Interviewer: An aspartate juts from a helix between two phenylalanines on our target, the bacterial UPF0235 protein azo3464. An antibody Fv faces it, with its heavy chain (HC) and light chain (LC) each numbered sequentially.

Target: MADWVREAADGSLTLTLHIQPGARQTGFAGLHGEAMKIRLAAPPVDGKANAALCAFLADFCEVPKSAVTLVSGETSRAKRVRVETKTPGLAGRLRALG

Starting antibody: VH: QVQLVQSGAEVKKPGSSVKVSCKASGGSVSRLRLSWVRQAPGQGLEWMGWIQAKYVVKNYAQKFQGRVIITADESSNTAYMELNSLKSEDTAVYYCAKMRSRRDDDSSGAFIDVLAIWGQGTMVTVSS VL: DIVLTQTPLSLPVSLGDQASISCRSSQSLVDSNGDLFLHWYLQKPGQSPKLLIYKGSNRFSGVPDRFSGSGSGTDFTLKISRVEAEDLGVYFCSQDYHGKPTTFGAGTKLELK

The predicted pose of the binder on its target:
Amino acid sequence: MADWVREAADGSLTLTLHIQPGARQTGFAGLHGEAMKIRLAAPPVDGKANAALCAFLADFCEVPKSAVTLVSGETSRAKRVRVETKTPGLAGRLRALG
Amino acid sequence: QVQLVQSGAEVKKPGSSVKVSCKASGGSVSRLRLSWVRQAPGQGLEWMGWIQAKYVVKNYAQKFQGRVIITADESSNTAYMELNSLKSEDTAVYYCAKMRSRRDDDSSGAFIDVLAIWGQGTMVTVSS
Amino acid sequence: DIVLTQTPLSLPVSLGDQASISCRSSQSLVDSNGDLFLHWYLQKPGQSPKLLIYKGSNRFSGVPDRFSGSGSGTDFTLKISRVEAEDLGVYFCSQDYHGKPTTFGAGTKLELK
Repeated sequence: MADWVREAADGSLTLTLHIQPGARQTGFAGLHGEAMKIRLAAPPVDGKANAALCAFLADFCEVPKSAVTLVSGETSRAKRVRVETKTPGLAGRLRALG
Repeated sequence: QVQLVQSGAEVKKPGSSVKVSCKASGGSVSRLRLSWVRQAPGQGLEWMGWIQAKYVVKNYAQKFQGRVIITADESSNTAYMELNSLKSEDTAVYYCAKMRSRRDDDSSGAFIDVLAIWGQGTMVTVSS
Repeated sequence: DIVLTQTPLSLPVSLGDQASISCRSSQSLVDSNGDLFLHWYLQKPGQSPKLLIYKGSNRFSGVPDRFSGSGSGTDFTLKISRVEAEDLGVYFCSQDYHGKPTTFGAGTKLELK
């Protein structure tokens, strides 16, 4: 079973993502292999796409932007993102997406 | 504070469809995480699915896959639940309910998915 | 699906009594972080359900402190320390354990003797 949401002991989450920039609307697009696919309404310029991704996730997770950091894949569509939170239930909220 | 007002009662024939509306006020329908829950007469509560249109996500209960369509219309600030191929066992009160978000509660750090705000319900009767 | 079993199904009381309602889950509702995914709702006659208790023991805004929730694992309890007329109705437990469809208990009707 693919598990794109990994929980750490401190409650932080690591998300395994596949990113498609240049979309009309930013949103989740279901599982893509072992990753969650996200379409981004952002130009395919790494700095802008990465910033848009982190802002989207921060808004969805209802955490400050500073709590969302890109861990790997700065120039790749295959990305890992860390969400620093101790808010209960967020992992389940994310897993319900796919 | 968000309020949810639903459309009026309906009487339907088996095999037909129903589309129940849920108008939001005090917040944007596209930003809300909205669930639909039904309650057959004298029975318990049954979750049907949810939508959060801002993030392009929906989730339907397995029982209703293929029969239920949940949508949101930003211009009217209204969500809809359409149930097709109606049967007599679909007779129920249908509720829309807003899931709680962290920003809806002054409890710092608390974030859970619970049904905090409910519409008044819409009775749908399917008579054979 | 996660099955929630409530007991009793009917609970006759006198005003001023203590009341205790049980909810048992077919699986643990506590995750690896220790977080609880069981909630309580009250449906008064002719009304929509209203959230009372979330995450086992947290009172929702505006809920009087005579309501308390407790429990862990698979066994959960809602207590009312001193029943008032406005407390009459049907109480439902509910779970939203991550990765599982939301389910509800069958309800416990709190009614006057």

What is the evidence?

Designer: Structures and binding outcomes alike are computed, not measured. Each round is compared with the working design, the best so far.

Interviewer: What does LC His98→Gln do?

Designer: Predicted affinity increases, and the substitution is kept. In CDR-L3, histidine rests against target Gly92, while glutamine only grazes Gly92 and Arg95. A flexible amide may suit that arginine's neighborhood, though such light contacts explain little.

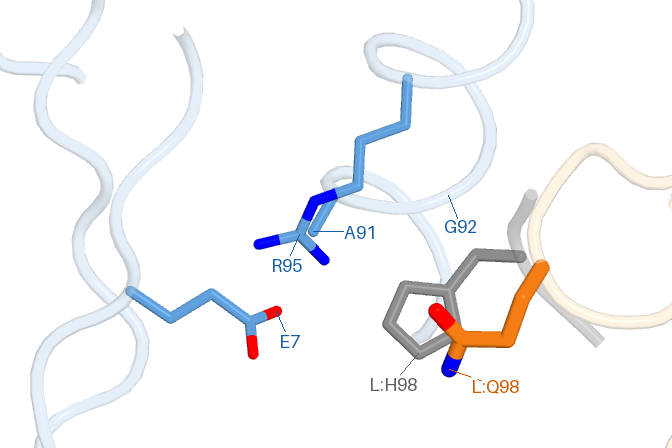
LC His98→Gln near target Gly92 and Arg95, with the old side chain gray, the new one orange and target residues blue. The close-ups each come from a single predicted structure, whose polar contacts are dashed; a bond that most other predictions lack is treated as absent in the text.

Interviewer: And HC Tyr55→Gln, in CDR-H2?

Designer: It is predicted to destabilize the complex severely. Tyrosine lies against target Phe28, Phe56, Asp59 and Phe60, hydrogen-bonds to Asp59, and pairs its backbone with Phe28. With glutamine, no reliable pose emerges. This greasy patch probably needs a large hydrophobic partner.

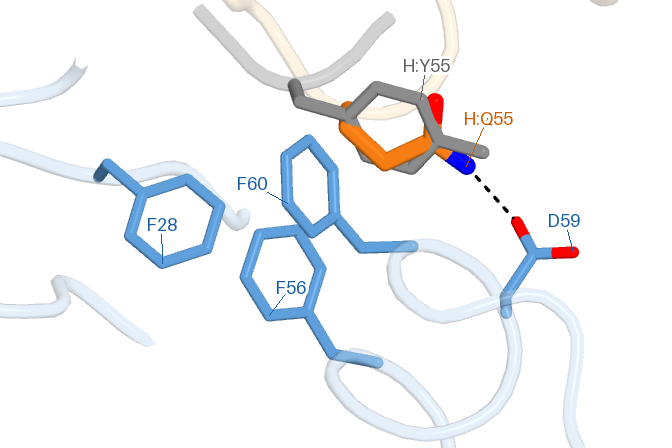
HC Tyr55→Gln with target Phe28, Phe56, Asp59 and Phe60.

Interviewer: What about HC Ala53→His, Ser101→Lys and Arg102→His together?

Designer: They are expected to hurt. Position 53 keeps its backbone bond to target Gln25, but CDR-H3 loosens around target Glu62: positions 101, 102 and 103 all lose hydrogen bonds to it. That plausibly accounts for the decline, though no single substitution can be blamed.

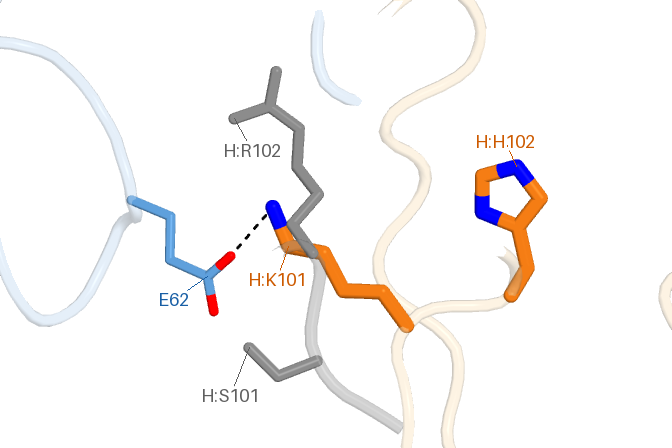
HC Arg102→His and Ser101→Lys near target Glu62, with the old binder laid onto the new pose.

Interviewer: How does HC Val57→Ala fare?

Designer: It is predicted to boost binding and joins the working design. Valine presses on target Phe28 and Leu97; alanine merely brushes them and Phe60. Less bulk might let CDR-H2 settle more comfortably, but the contacts alone don't show why.

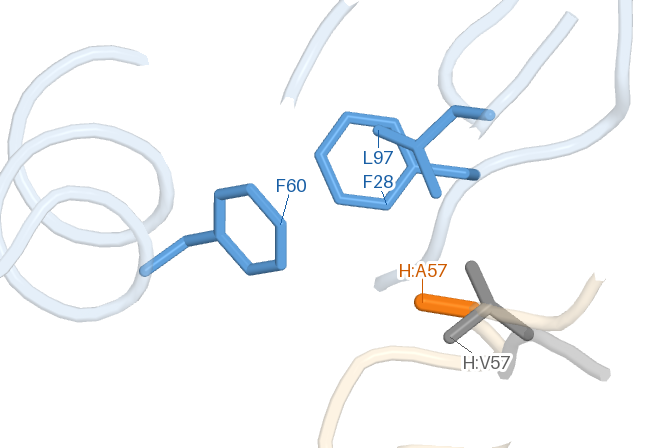
HC Val57→Ala beside target Phe28, Phe60 and Leu97.

Interviewer: Take HC Tyr55→Met and Phe111→Ile with LC Asp35→Glu.

Designer: Predicted affinity decreases. Methionine covers the same patch as tyrosine, without the Asp59 hydrogen bond. In CDR-H3, isoleucine retains target Thr87, Gly89, Leu90 and Arg93 and adds a backbone bond to Pro88, but misses Glu62. LC position 35 still meets Pro88. HC Lys54 also loses its Asp59 salt bridge, and HC Arg103 its hold on Glu62, so the cause is unclear.

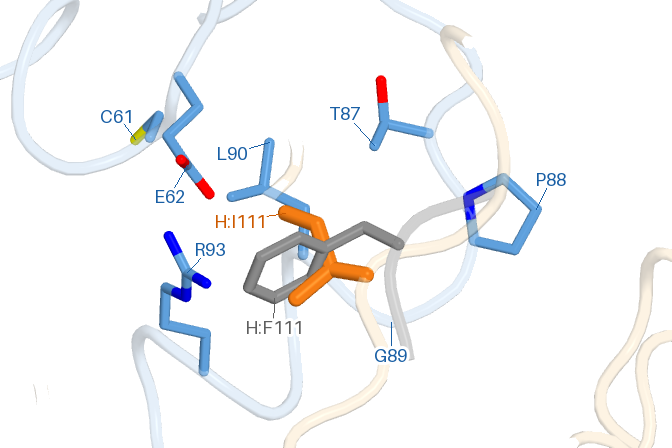
HC Phe111→Ile among target Glu62, Thr87, Gly89, Leu90 and Arg93.

Interviewer: What happens with HC Ala53→Ser and Tyr55→Phe?

Designer: The pair is predicted to stabilize the complex, and both carry forward. Position 53 goes from skimming target Gln25 to a backbone hydrogen bond with it. Phenylalanine preserves the ring packing and Phe28 backbone pairing. The tyrosine's bond to Asp59 and the HC Lys54 salt bridge both disappear, so they seem dispensable here.

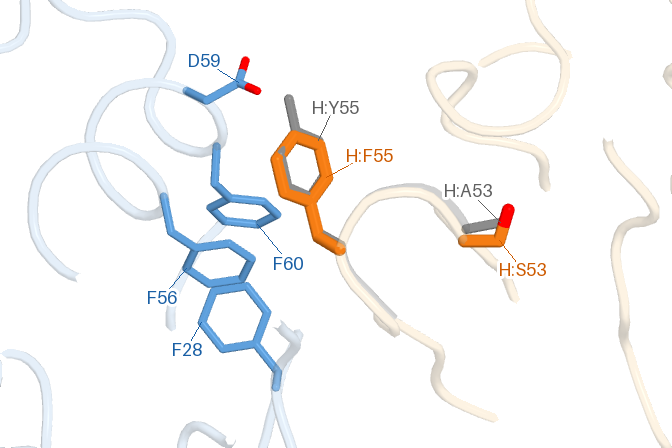
HC Tyr55→Phe, made with Ala53→Ser, against target Phe28, Phe56, Asp59 and Phe60.

Interviewer: And HC Lys54→Ser?

Designer: Predicted affinity is essentially unchanged, so lysine stays. It only skirts target Gln25, Thr26 and Asp59, and serine skirts the first two. HC Ser53 loses its Gln25 bond at no evident cost.

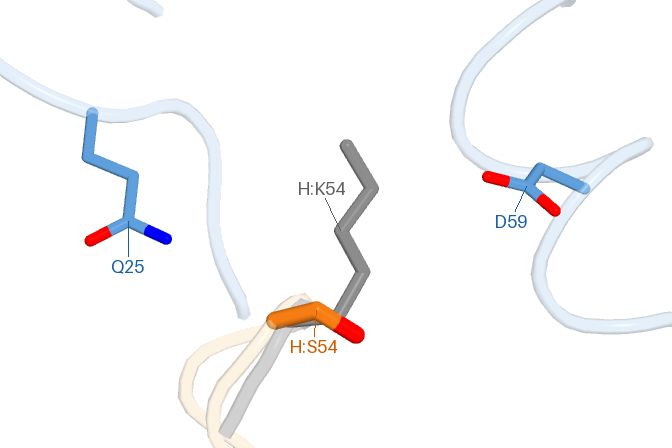
HC Lys54→Ser near target Gln25 and Asp59.

Interviewer: What of HC Ala116→Gly with LC Asn33→Tyr and Phe37→Ile?

Designer: These are predicted to improve binding, and all are retained. In CDR-L1, asparagine has no stable contact, whereas tyrosine lies on target Thr87 and Pro88 and hydrogen-bonds to the Thr87 backbone. LC Ser32 gains a bond to target Glu7. LC position 37 gives up Gly89, and HC position 116 has no lasting contact either way. The tyrosine is a plausible contributor, but it is not tested alone.

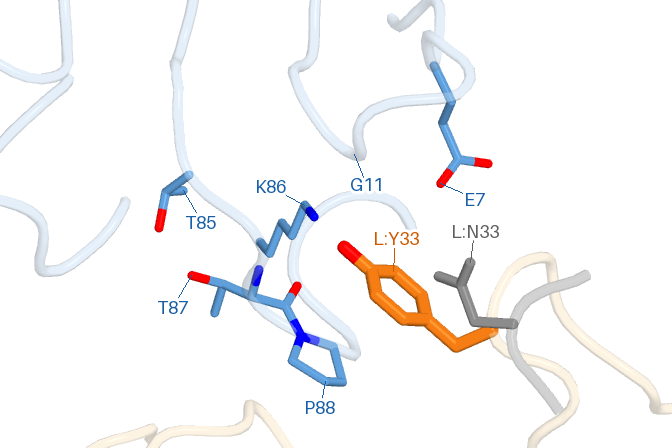
LC Asn33→Tyr with target Glu7, Thr87 and Pro88.

Interviewer: Suppose HC Phe55→Tyr accompanies HC Phe111→Gln.

Designer: That is predicted to diminish binding. Tyrosine restores its Asp59 bond, and other polar links form with Asp59 and Glu62. But Phe111 spans target Cys61, Glu62, Thr87, Gly89, Leu90 and Arg93 and bonds to the Pro88 backbone, while glutamine holds none of these. The added polar contacts apparently cannot replace that packing.

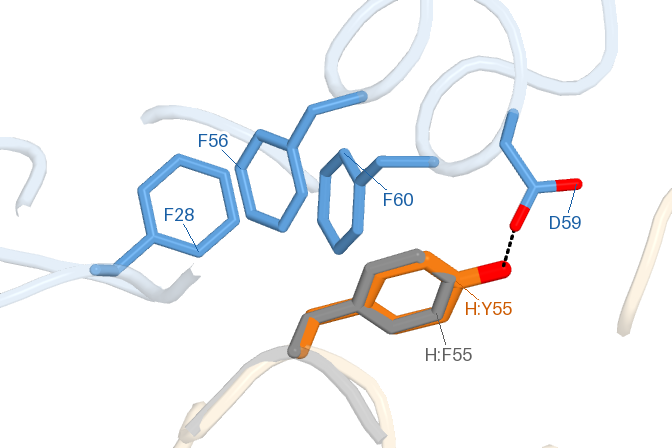
HC Phe55→Tyr against target Phe28, Phe56, Asp59 and Phe60.

Interviewer: How about HC Val56→Met and Gly109→Ser?

Designer: Predicted binding holds level, and neither is adopted. Methionine rests on target Gln25 and Gly27 just as valine does. Position 109 remains at the fringe of Thr87, now brushing Pro88 too. A new bond from HC Trp50 to the target's Ala96 backbone brings no clear benefit.

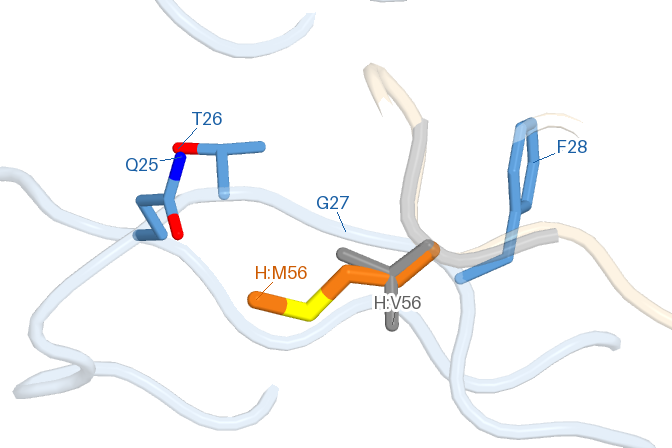
HC Val56→Met beside target Gln25 and Gly27.

Interviewer: And HC Phe55→Tyr with LC Gln98→His?

Designer: Predicted affinity decreases sharply. In the working design, Gln98 now hydrogen-bonds to target Arg95; histidine loses that bond and sits against Gly89. Tyrosine and HC Lys54 both re-engage Asp59, evidently without compensating. This fits the earlier preference for glutamine, although the tyrosine may share responsibility.

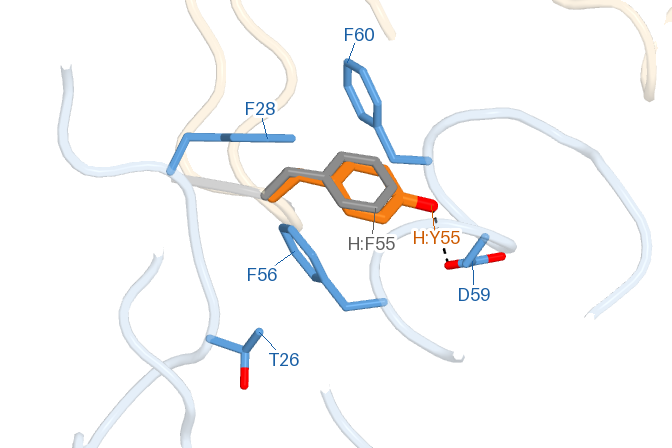
HC Phe55→Tyr with target Thr26, Phe28, Phe56, Asp59 and Phe60.

Interviewer: What does LC Gly99→Tyr do?

Designer: It is expected to hurt. Glycine lies lightly over target Gly92, Arg95 and Ala96, and tyrosine packs against all three. However, LC Ser32 lets go of Glu7 and LC Tyr33 of Thr87, which bonds to HC Arg102 instead. The ring may be nudging the light chain out of place.

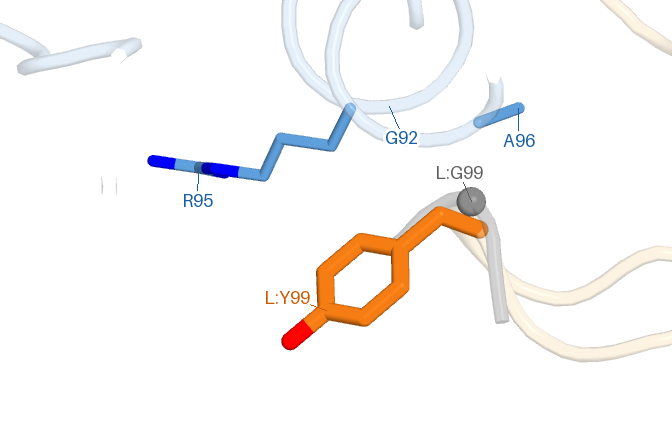
LC Gly99→Tyr over target Gly92, Arg95 and Ala96.

Interviewer: And LC Gly99→Trp?

Designer: It is predicted to impair binding greatly. Tryptophan packs against Arg95 alone. LC Tyr33 again loses Thr87, and HC Trp50 loses target Ala96, despite new polar links from HC Arg102 and Arg103. I infer that there is little room beside this helix.

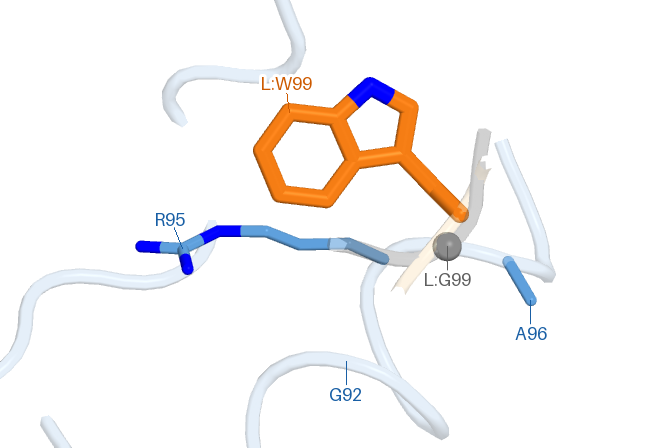
LC Gly99→Trp near target Gly92, Arg95 and Ala96.

Interviewer: Consider HC Arg31→Asn, Arg33→Gln and Lys54→Glu.

Designer: Predicted affinity decreases steeply, and the model finds no trustworthy pose. Beforehand, Arg31 in CDR-H1 forms a salt bridge with target Asp59, Arg33 sits near the like-charged target Arg93, and Lys54 has a backbone bond to Gln25. Removing three positive charges and adding a negative one near Asp59 could well outweigh any relief at Arg93.

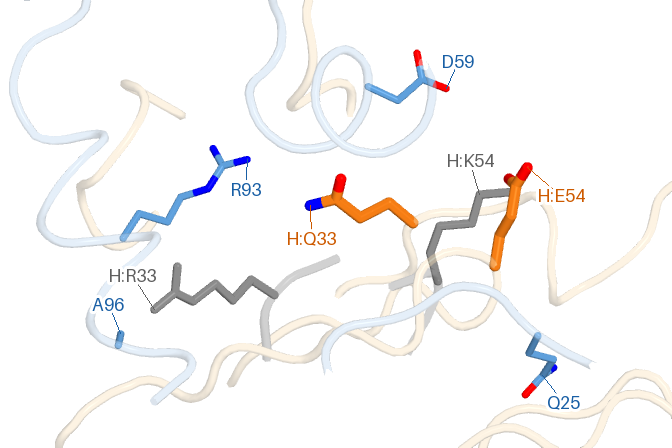
HC Lys54→Glu and Arg33→Gln with target Gln25, Asp59, Arg93 and Ala96.

Interviewer: What about HC Phe55→Tyr with LC Tyr33→Ala and Gly99→Gln?

Designer: The combination is predicted to destabilize the complex. Tyrosine regains its Asp59 bond, but alanine keeps only Pro88, surrendering Thr87. Glutamine lies against target Gly89, Gly92 and Arg93. HC Lys54 replaces Arg31 as the salt-bridge partner of Asp59, and HC Trp50 leaves Ala96 and Leu97. The pose appears to shift, and any of the three could contribute.

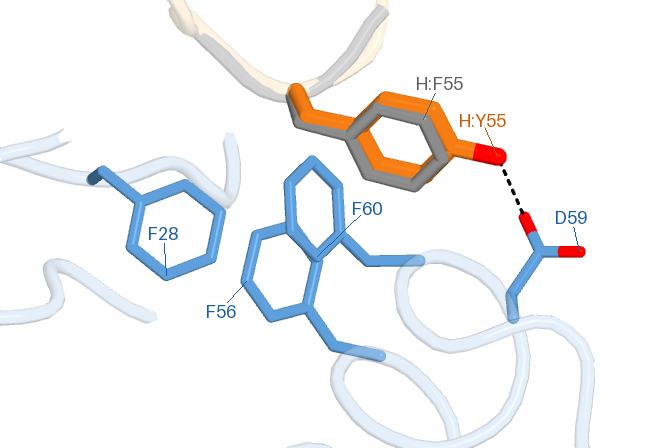
HC Phe55→Tyr beside target Phe28, Phe56, Asp59 and Phe60.

Interviewer: Which design comes out best overall?

Designer: The one from round eight, carrying HC Ala53→Ser, Tyr55→Phe, Val57→Ala and Ala116→Gly, plus LC Asn33→Tyr, Phe37→Ile and His98→Gln. It is predicted to improve binding greatly over the start, with a confidently modelled interface.

Its sequence: VH: QVQLVQSGAEVKKPGSSVKVSCKASGGSVSRLRLSWVRQAPGQGLEWMGWIQSKFVAKNYAQKFQGRVIITADESSNTAYMELNSLKSEDTAVYYCAKMRSRRDDDSSGAFIDVLGIWGQGTMVTVSS VL: DIVLTQTPLSLPVSLGDQASISCRSSQSLVDSYGDLILHWYLQKPGQSPKLLIYKGSNRFSGVPDRFSGSGSGTDFTLKISRVEAEDLGVYFCSQDYQGKPTTFGAGTKLELK

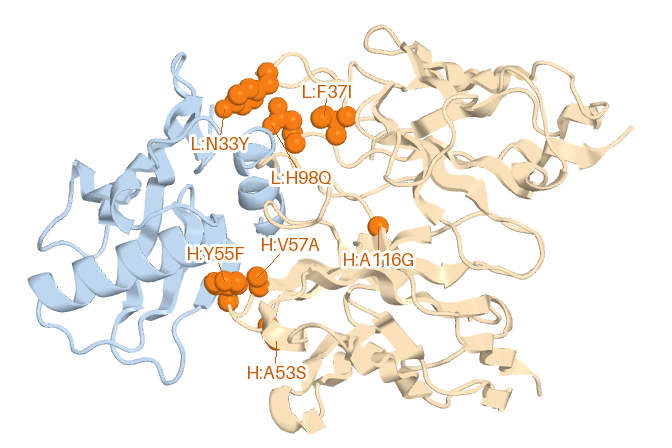
The whole final complex, with the target pale blue, the binder pale orange and side chains that differ from the start as orange spheres.

Interviewer: So what does this target want?

Designer: The predictions favor two aromatic anchors. HC position 55 covers target Phe28, Phe56 and Phe60, with phenylalanine in the best design, though its edge over tyrosine is never isolated. HC Phe111 lies between target Glu62, Leu90 and Arg93.

Around them, the favored design has HC Arg31 pairing with Asp59, HC Arg102 bonding to Glu62, HC Trp50 on Ala96 and Leu97, LC Tyr33 on Thr87 and Pro88, and LC Gln98 reaching Arg95. Small residues are preferred at HC position 57 and LC position 99, while HC positions 54 and 56 tolerate some change.

The predictions argue against glutamine at either anchor, large rings at LC position 99, and turning the surface facing Asp59 more negative. Extra bonds to that aspartate do not rescue designs that give up contacts elsewhere.